# Mutating a minibinder against a carboxymuconolactone decarboxylase family protein

The target is a carboxymuconolactone decarboxylase family protein from Alcanivoracaceae.

Target sequence: MKARFDFYNASPDTMKAVFATQKVIDATGLEHRLVELVKLRASQINGCLFCMSMHAADARNRGIPNEVLDTLPGWHEAPWFSQRERAALAWTDHLTRLSDADHDDEALYRALADQFTEKECTDLTYVIGVINMLNRFGVGFRRAPD

Starting binder sequence: DDLFERMKKYSKEELREFFEEASGDEEKAKRAANHYVHNKPSDAIVEYFLEYMFDDEDDLRRFLRLVQ

A model of the two together, with the target as the first chain:
């Protein structure tokens, strides 16, 4: 399947803003493993092949075992995610499938708030928003890995 | 001079080595090399890309000296 065009290089001013957004993520202080799991999970839900390829490679480079990455879609039942990671993954699923979500799910929010400070909730939600934005470019313009 | 053309001369592993030497950080170097080969920044983008990959301006200057 051919890409529609190279969005990454088509608008330098847009990409400059995207890079600035990515620097904010790096400055949050959230665990690198957590961020990579969130980015990969959102990309799986949205079916962004380019983003899945890139973030799976980043996760492997950080030493996340292949078994963890291969089973990420089954995180509900997997024993190797911490309570904090599970709360983040639930939040990721919720906000990625936003139009289908129960916006009044208090148990979901309590699980998040038990594991993350208000600052961390904000930063995590920012990471989810940013990866979802990038997934639009990848899916919309059919960006594929080499 | 032409940073885009200079970087194109090197393999992913060679660039990863330059990233690591410049930053002193193996994980950052792996990420930078991975993102470079996936995204293939053009001449118009490459400087913004490198500014993103390096937090420290001194590390970026070291990288630029290594990429001849």
């Amino acid at each position: 399947m051919k890409a529609r065009f190279d969005f990454y290089n088509a608008s330098p001013d847009t990409m400059k803003a995207v890079f600035a957004t990515q620097k904010v993520i790096d400055a949050t202080g959230l665990e690198h493993r957590l961020v990579e799991l969130v980015k990969l999970r959102a990309s799986q839900i949205n079916g962004c092949l380019f983003c899945m390829s890139m973030h799976a490679a980043d996760a492997r480079n950080r030493g996340i075992p292949n078994e963890v990455l291969d089973t990420l879609p089954g995180w509900h039942e997997a024993p190797w995610f911490s309570q904090r990671e599970r709360a983040a993954l639930a939040w990721t699923d919720h906000l990625t499938r936003l139009s289908d979500a129960d916006h009044d799910d208090e148990a979901l929010y309590r699980a998040l708030a038990d594991q993350f400070t208000e600052k961390e909730c904000t930063d995590l939600t920012y990471v989810i928003g940013v990866i979802n934005m990038l997934n639009r470019f990848g899916v919309g313009f059919r960006r594929a890995p080499d | 001079d032409d940073l885009f053309e200079r970087m194109k001369k090197y393999s992913k592993e060679e660039l990863r080595e330059f990233f690591e030497e410049a930053s002193g950080d193996e994980e950052k170097a792996k990420r930078a090399a991975n993102h470079y080969v996936h995204n293939k920044p053009s001449d118009a983008i490459v400087e913004y890309f490198l500014e993103y990959m390096f937090d420290d301006e001194d590390d970026l200057r070291r990288f630029l000296r290594l990429v001849q």

All structures and binding outcomes here come from computation, and none has been measured.

## Binder helix 3

What happens when the binder takes E to Q at position 27, N to K at 34 and H to L at 38?

Result: The mutant is a far poorer predicted binder than the starting design, which remains the working design. Originally, E27 pairs with target R62, N34 hydrogen-bonds to target M54 and D58, and H38 rests on target F50 and M54 while bonding to S53. The mutant cannot be placed reliably, so the loss of these polar links is only a plausible cause.

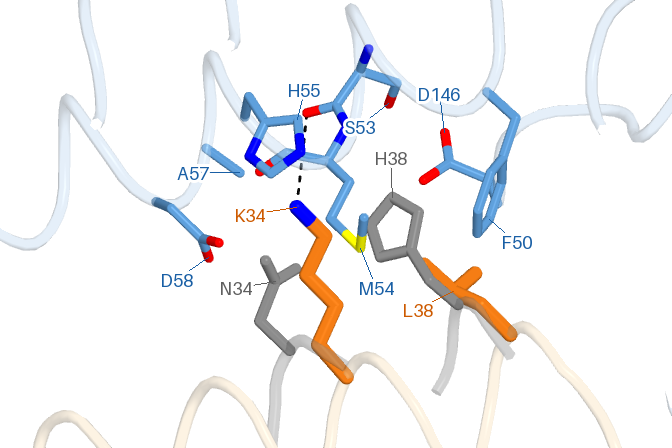
H to L at 38 and N to K at 34 near target F50, S53, M54 and D58, with old side chains gray, new ones orange and target residues blue. In every panel, a dashed line is a polar contact in that particular model; the text follows the consensus of the predictions, so the two can differ.

What about E to I at position 27, R to E at 31 and V to F at 37?

Result: This mutant is predicted to bind more tightly and becomes the working design. I27 lies against target R62, and E31 takes over the salt bridge to it. Replacing R31 gives up a bridge to target D26 but removes a positive charge near target K39. That exchange may help, although E31 sits near the target's acidic E36 and D58. F37 makes no lasting contact.

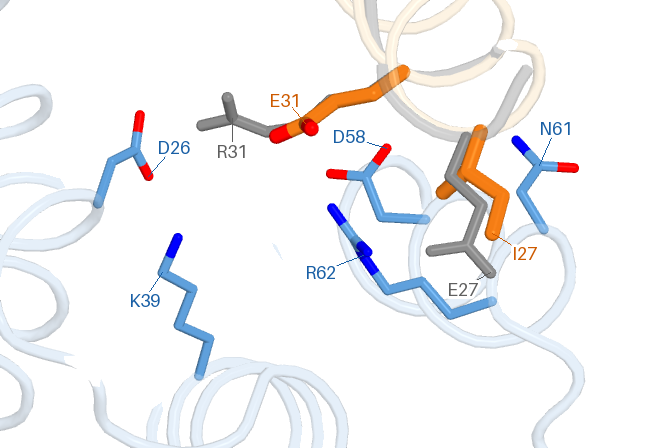
R to E at 31 and E to I at 27, with target D26, K39, D58 and R62.

How does the binder fare with D to M at position 1, N to I at 39 and R to E at 61?

Result: It comes out far behind in the prediction. Of the three original residues, only N39 touches the target, meeting Y8 and F50 and hydrogen-bonding to R143. With no dependable structure for the mutant, the cause stays open.

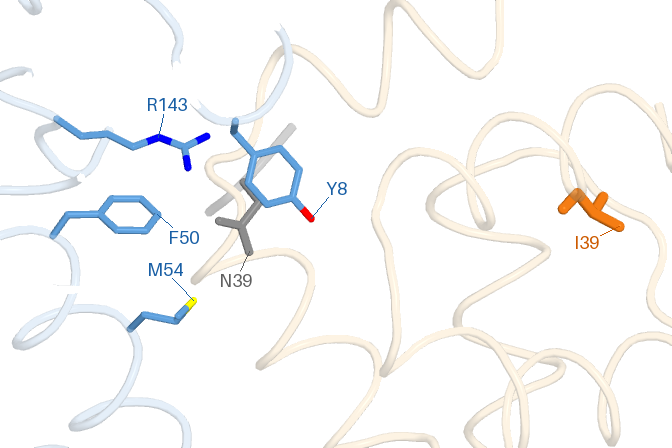
N to I at 39, overlaid on the earlier pose beside target Y8, F50 and R143.

## Around the loop between binder helices 3 and 4

What follows from N to E at position 39, P to R at 41 and Y to M at 52?

Result: The mutant is predicted to bind more weakly. E39 gains a hydrogen bond to target Y8, and M52 still covers target F19. Where P41 leans on target Y8, R41 pairs with target D146, close to the target's positive R143. Binder K40 loses its own bridge to D146, and both K40 and S42 lose backbone bonds to target N9, suggesting a disturbed loop.

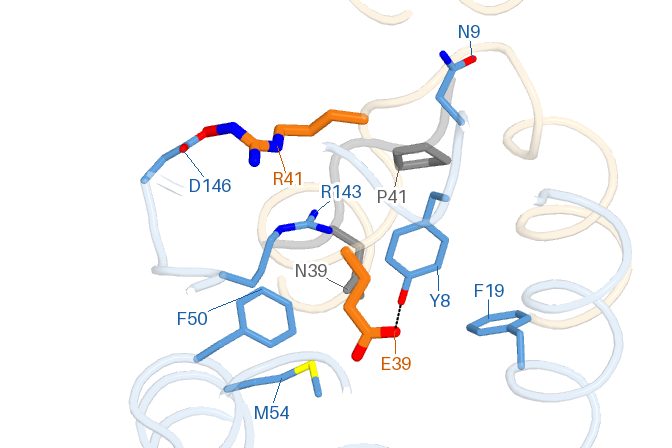
N to E at 39 and P to R at 41, with target Y8, N9, R143 and D146.

What is the effect of N to Y at position 34, N to W at 39, A to I at 44 and I to F at 45?

Result: The set is computed to be strongly unfavorable, and no trustworthy complex emerges. Large rings replace two hydrogen-bonding asparagines and the isoleucine lying on target Y8 and P12. Crowding is a reasonable guess, though no single mutation can be blamed.

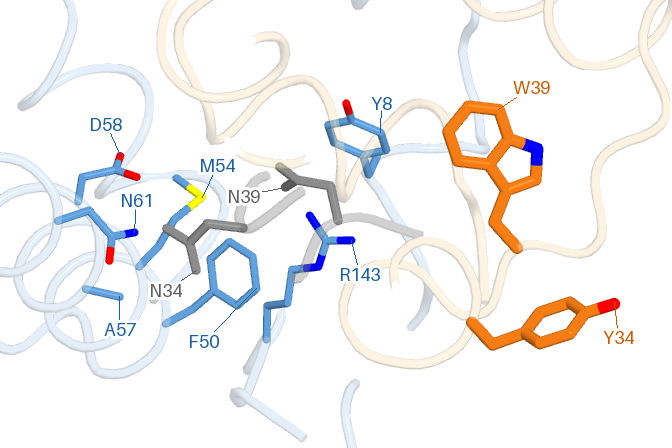
N to W at 39 and N to Y at 34, overlaid on the earlier pose near target Y8, M54 and D58.

What comes of S to D at position 42, A to E at 44 and V to L at 46?

Result: The mutant is a better predicted binder, and all three mutations join the working design. D42 keeps the backbone bond to target N9 but loses the serine's additional hydrogen bond. E44 rests against target P12, which alanine only grazes, while L46 stays off the interface. Binder H38 regains a backbone bond to target R143 as N39 loses one of its bonds there. The added packing may help, as may acidic residues stabilizing the start of helix 4.

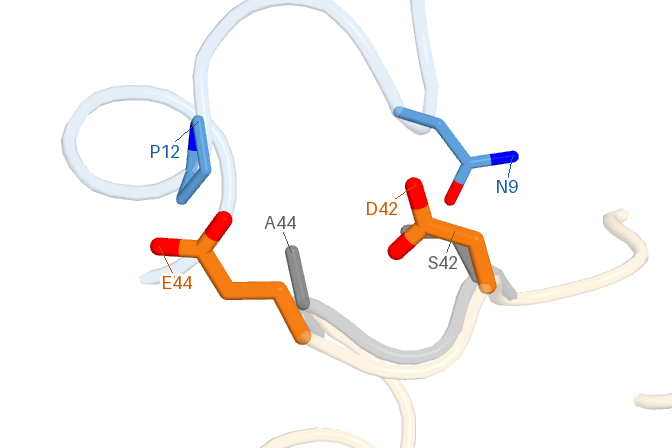
S to D at 42 and A to E at 44, with target N9 and P12.

How do K to Y at position 30, N to L at 34, K to S at 40 and I to T at 45 compare?

Result: Predicted binding is much weaker, and the binder's placement is uncertain. In the working design, K30 touches target N61 and I45 covers a patch from target Y8 to F19. Leucine cannot reproduce N34's side-chain hydrogen bonding, nor serine K40's salt bridge to target D146, so either loss could contribute.

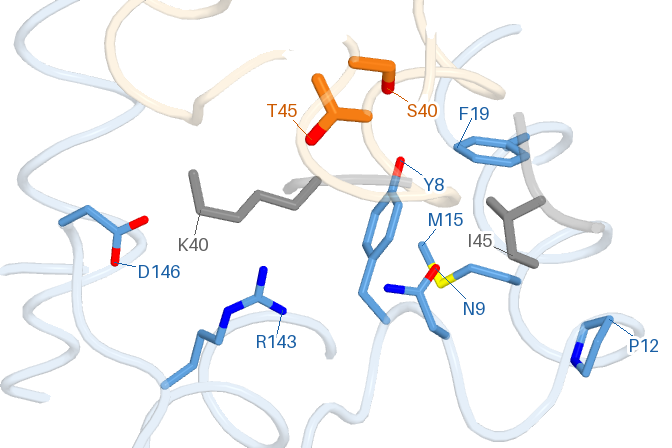
I to T at 45 and K to S at 40, overlaid on the earlier pose near target Y8, F19 and D146.

What about F to A at position 4, N to I at 39 and M to R at 53?

Result: This mutant falls far behind in the prediction. N39 contacts target Y8 and R143, whereas F4 and M53 have no regular partner on the target. An effect on the binder's own fold is possible, but there is no reliable complex to explain the drop.

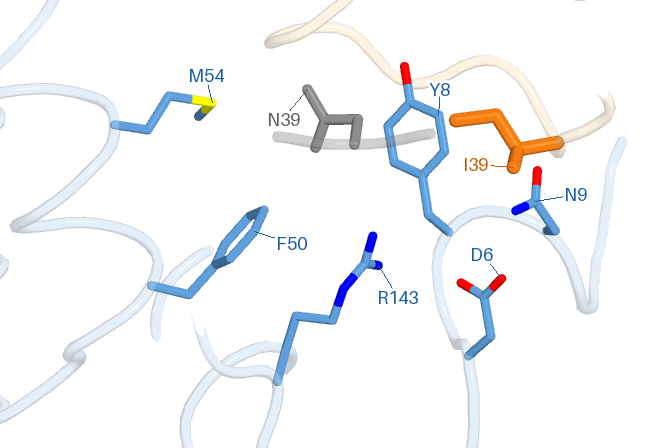
N to I at 39, overlaid on the earlier pose near target Y8, M54 and R143.

## Binder helix 4 and its flanking residues

What happens with E to D at position 31, Y to F at 48, Y to R at 52 and D to K at 55?

Result: The mutant is a poorer predicted binder. D31 keeps the bridge to target R62, and F48 still lies on target K16 and F19. However, R52 loses the tyrosine's contact with target K23, and K55 loses the aspartate's salt bridge to it. Two new positive charges probably suit that lysine poorly. Binder N34 and H38 also shed hydrogen bonds.

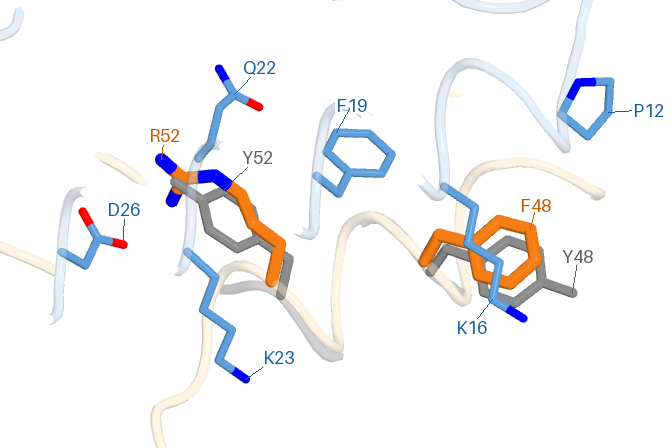
Y to R at 52 and Y to F at 48, with target K16, F19, Q22 and K23.

How does the binder respond to L to V at position 3, N to I at 39 and I to V at 45?

Result: The combination is computed to be highly unfavorable. L3 lies outside the interface, while N39 and I45 both touch target Y8. Valine may fill the nonpolar patch at target P12, M15 and F19 less well, but the mutant's contacts cannot be established.

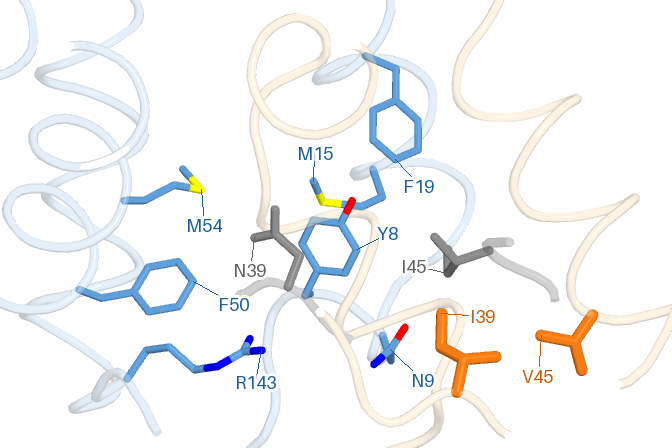
I to V at 45 and N to I at 39, overlaid on the earlier pose near target Y8, F19 and M54.

What do K to E at position 40, D to E at 42 and F to K at 49 do?

Result: The mutant is predicted to bind far more weakly, with no well-defined position on the target. E40 reverses the charge facing target D146, E42 lengthens a residue beside target N9, and K49 replaces a ring on target F19 with a charge. Repulsion and lost nonpolar contact are both plausible causes.

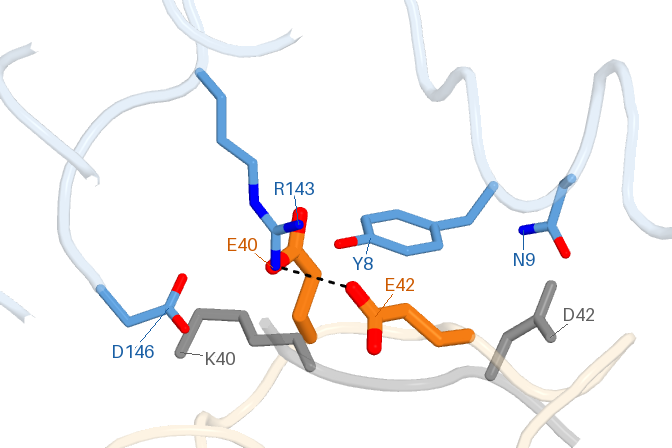
D to E at 42 and K to E at 40, with target N9, R143 and D146.

And K to S at position 30, P to V at 41 and I to L at 45?

Result: This is a much poorer predicted binder. The original residues meet target N61, Y8 and the patch around P12, respectively, and the new contacts are unresolved. Losing proline may loosen the loop, and leucine's different branching may alter the fit.

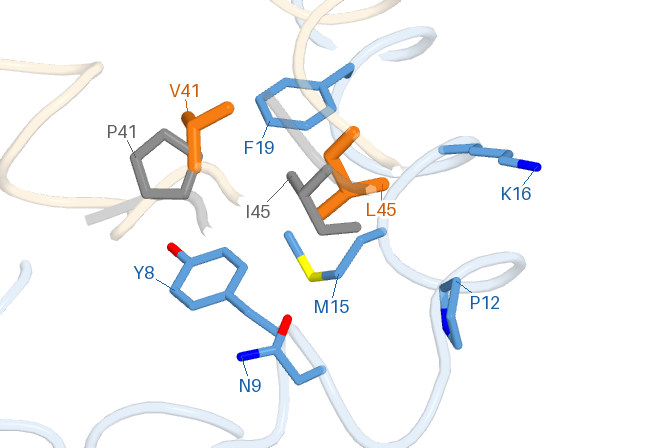
I to L at 45 and P to V at 41, with target Y8, P12 and F19.

## The surfaces around target D58 and F19

What follows from E to Q at position 31, H to N at 35 and E to D at 44?

Result: The mutant comes out far behind in the prediction. Q31 loses the bridge to target R62, N35 only brushes target M54 and D58 where histidine packs and bonds, and D44 hardly reaches target P12. Binder N34's hydrogen bonds and D55's salt bridge also vanish. These modest chemical changes together appear to loosen much of the interface.

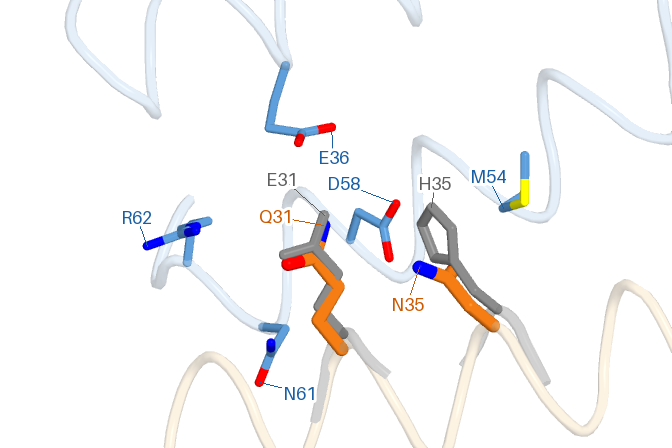
E to Q at 31 and H to N at 35, with target M54, D58 and R62.

What is the effect of H to F at position 35, N to S at 39 and F to D at 49?

Result: Computed binding is far weaker, and no convincing bound arrangement appears. F35 cannot make histidine's hydrogen bond to target D58, S39 offers less surface to target Y8, and D49 brings a charge to target F19. Any of these could matter.

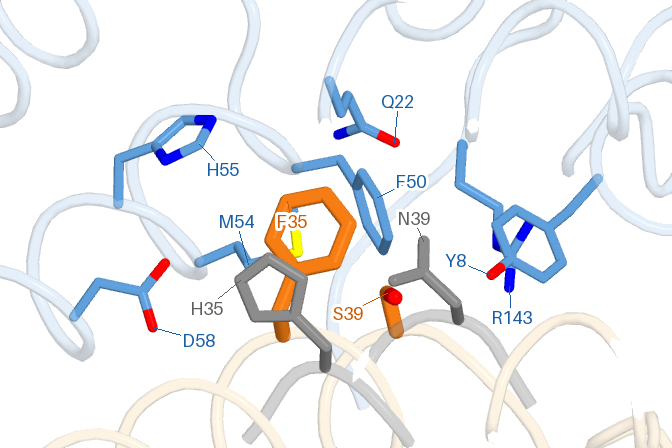
H to F at 35 and N to S at 39, overlaid on the earlier pose near target Y8, M54 and D58.

How do D to T at position 42, F to N at 49 and Y to S at 52 fare?

Result: They are computed to be unfavorable. T42 and N49 add hydrogen bonds to target N9 and Y8, respectively. S52 still touches target F19 but no longer reaches Q22 or K23, and binder D55 loses its bridge to K23. The new polar contacts apparently do not make up for two aromatic rings.

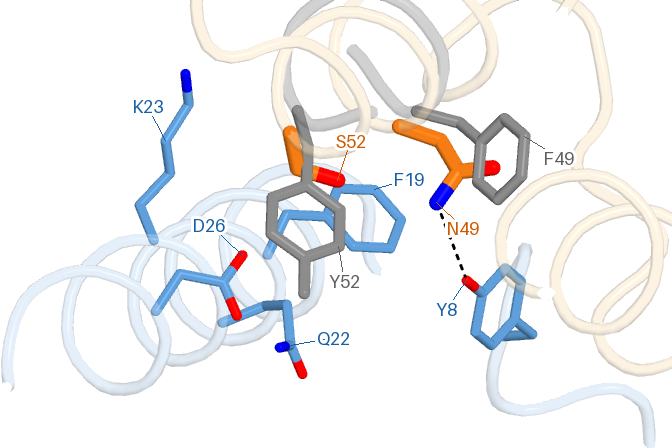
Y to S at 52 and F to N at 49, with target Y8, F19 and K23.

## The junction of binder helices 3 and 4

What comes of K to R at position 9, E to K at 26, N to I at 39 and I to V at 45?

Result: The mutant is a far poorer predicted binder and cannot be positioned with confidence. Binder K9 and E26 have no stable target contacts. This is the second large drop with I39 and V45 together, which casts suspicion on that pair beside target Y8 without isolating it.

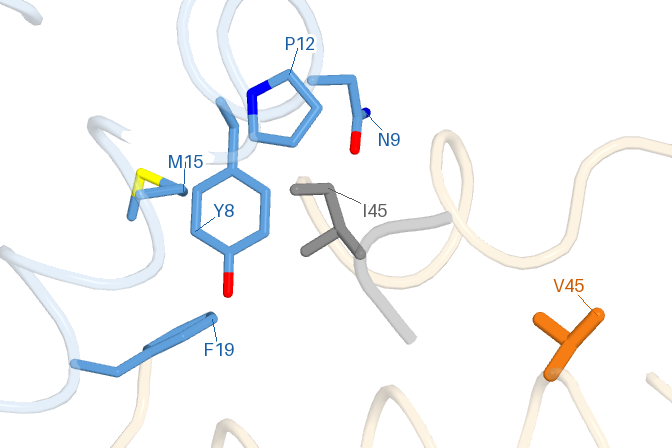
I to V at 45, overlaid on the earlier pose near target Y8, P12 and F19.

What about N to R at position 34, H to Q at 38, D to P at 42 and E to G at 44?

Result: The prediction puts this mutant far behind. R34 forms a salt bridge with target D58 but gives up the bond to the target's M54 backbone. Q38 keeps only a backbone bond to target R143, losing histidine's hold on target F50, S53 and M54. P42, which lacks an amide hydrogen, loses the backbone bond to target N9, and G44 leaves target P12. These losses seem to outweigh the new contacts.

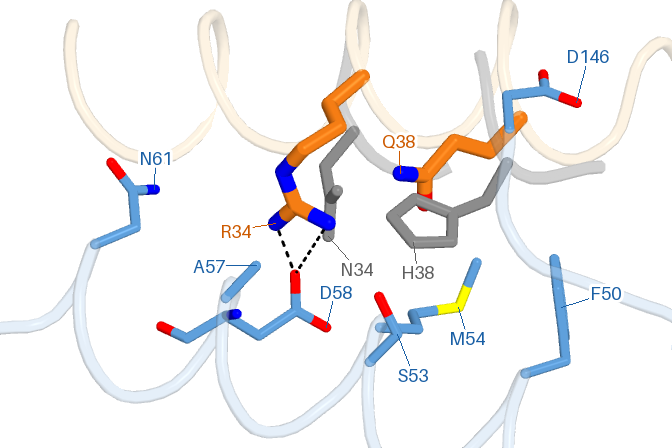
H to Q at 38 and N to R at 34, with target F50, S53, M54 and D58.

What happens with F to A at position 4, N to I at 39, I to T at 45 and L to R at 60?

Result: The mutant is predicted to bind far more tightly and becomes the working design. I39 keeps the contact with target Y8 and the backbone bond to R143, and adds nonpolar packing on target M54. T45 covers less surface than isoleucine but hydrogen-bonds to the backbone of target Y8 while still touching F19. Binder Y48 now reaches target P12, and A4 and R60 stay off the interface.

A4, I39 and T45 each also occur in mutants that fall far behind. The gain therefore seems to depend on the combination, perhaps on I39 and T45 fitting together around target Y8, though a role for R60 cannot be excluded.

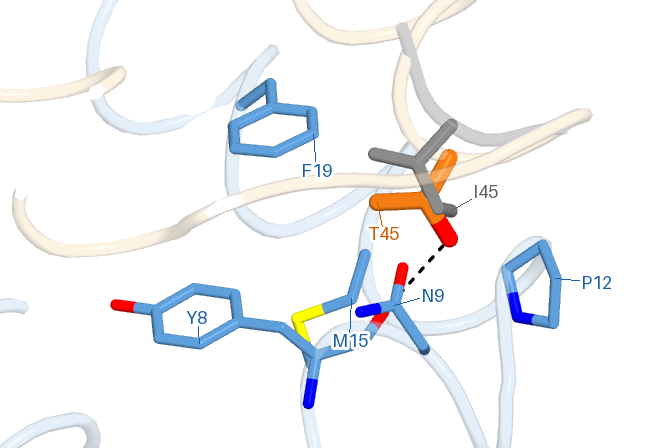
I to T at 45, with target Y8, N9, P12, M15 and F19.

## The interface as a whole

This last working design is the best overall, and a far better predicted binder than the start. It carries A4, I27, E31, F37, I39, D42, E44, T45, L46 and R60.

Final binder sequence: DDLAERMKKYSKEELREFFEEASGDEIKAKEAANHYFHIKPDDETLEYFLEYMFDDEDDRRRFLRLVQ

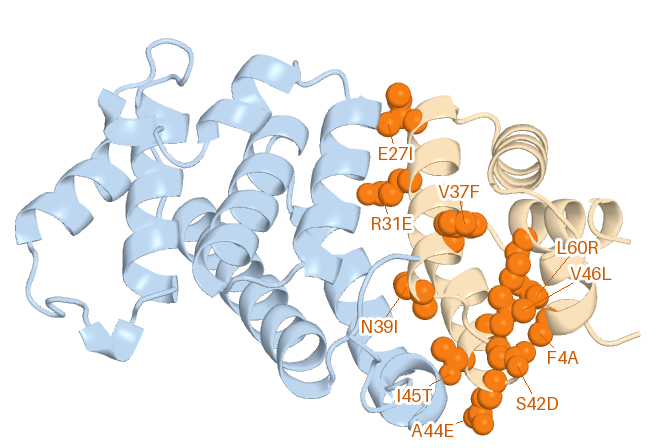
The final complex, with the target pale blue, the binder pale orange and side chains that differ from the start as orange spheres.

On binder helix 3, the predictions favor side chains that can hydrogen-bond within a close fit: N34 and H35 at target M54 and D58, and H38 at target F50, S53 and M54. Every mutant that changes one of them falls far behind, though always alongside other mutations. Nearby, nonpolar I27 and acidic E31 are favored as part of a set facing target R62.

Around the loop, the predictions favor backbone bonds from binder positions 40 and 42 to target N9, and a positive K40 facing target D146. Beside target Y8, the best design pairs nonpolar I39 with small, polar T45. On helix 4, aromatic Y48, F49 and Y52 cover target F19.

The predictions argue against combinations that put charged or small polar residues in place of those rings, positive charges near target K23, or a negative charge opposite target D146. They also favor judging mutations in context, since the same side chain can appear in both a very poor predicted binder and the best one.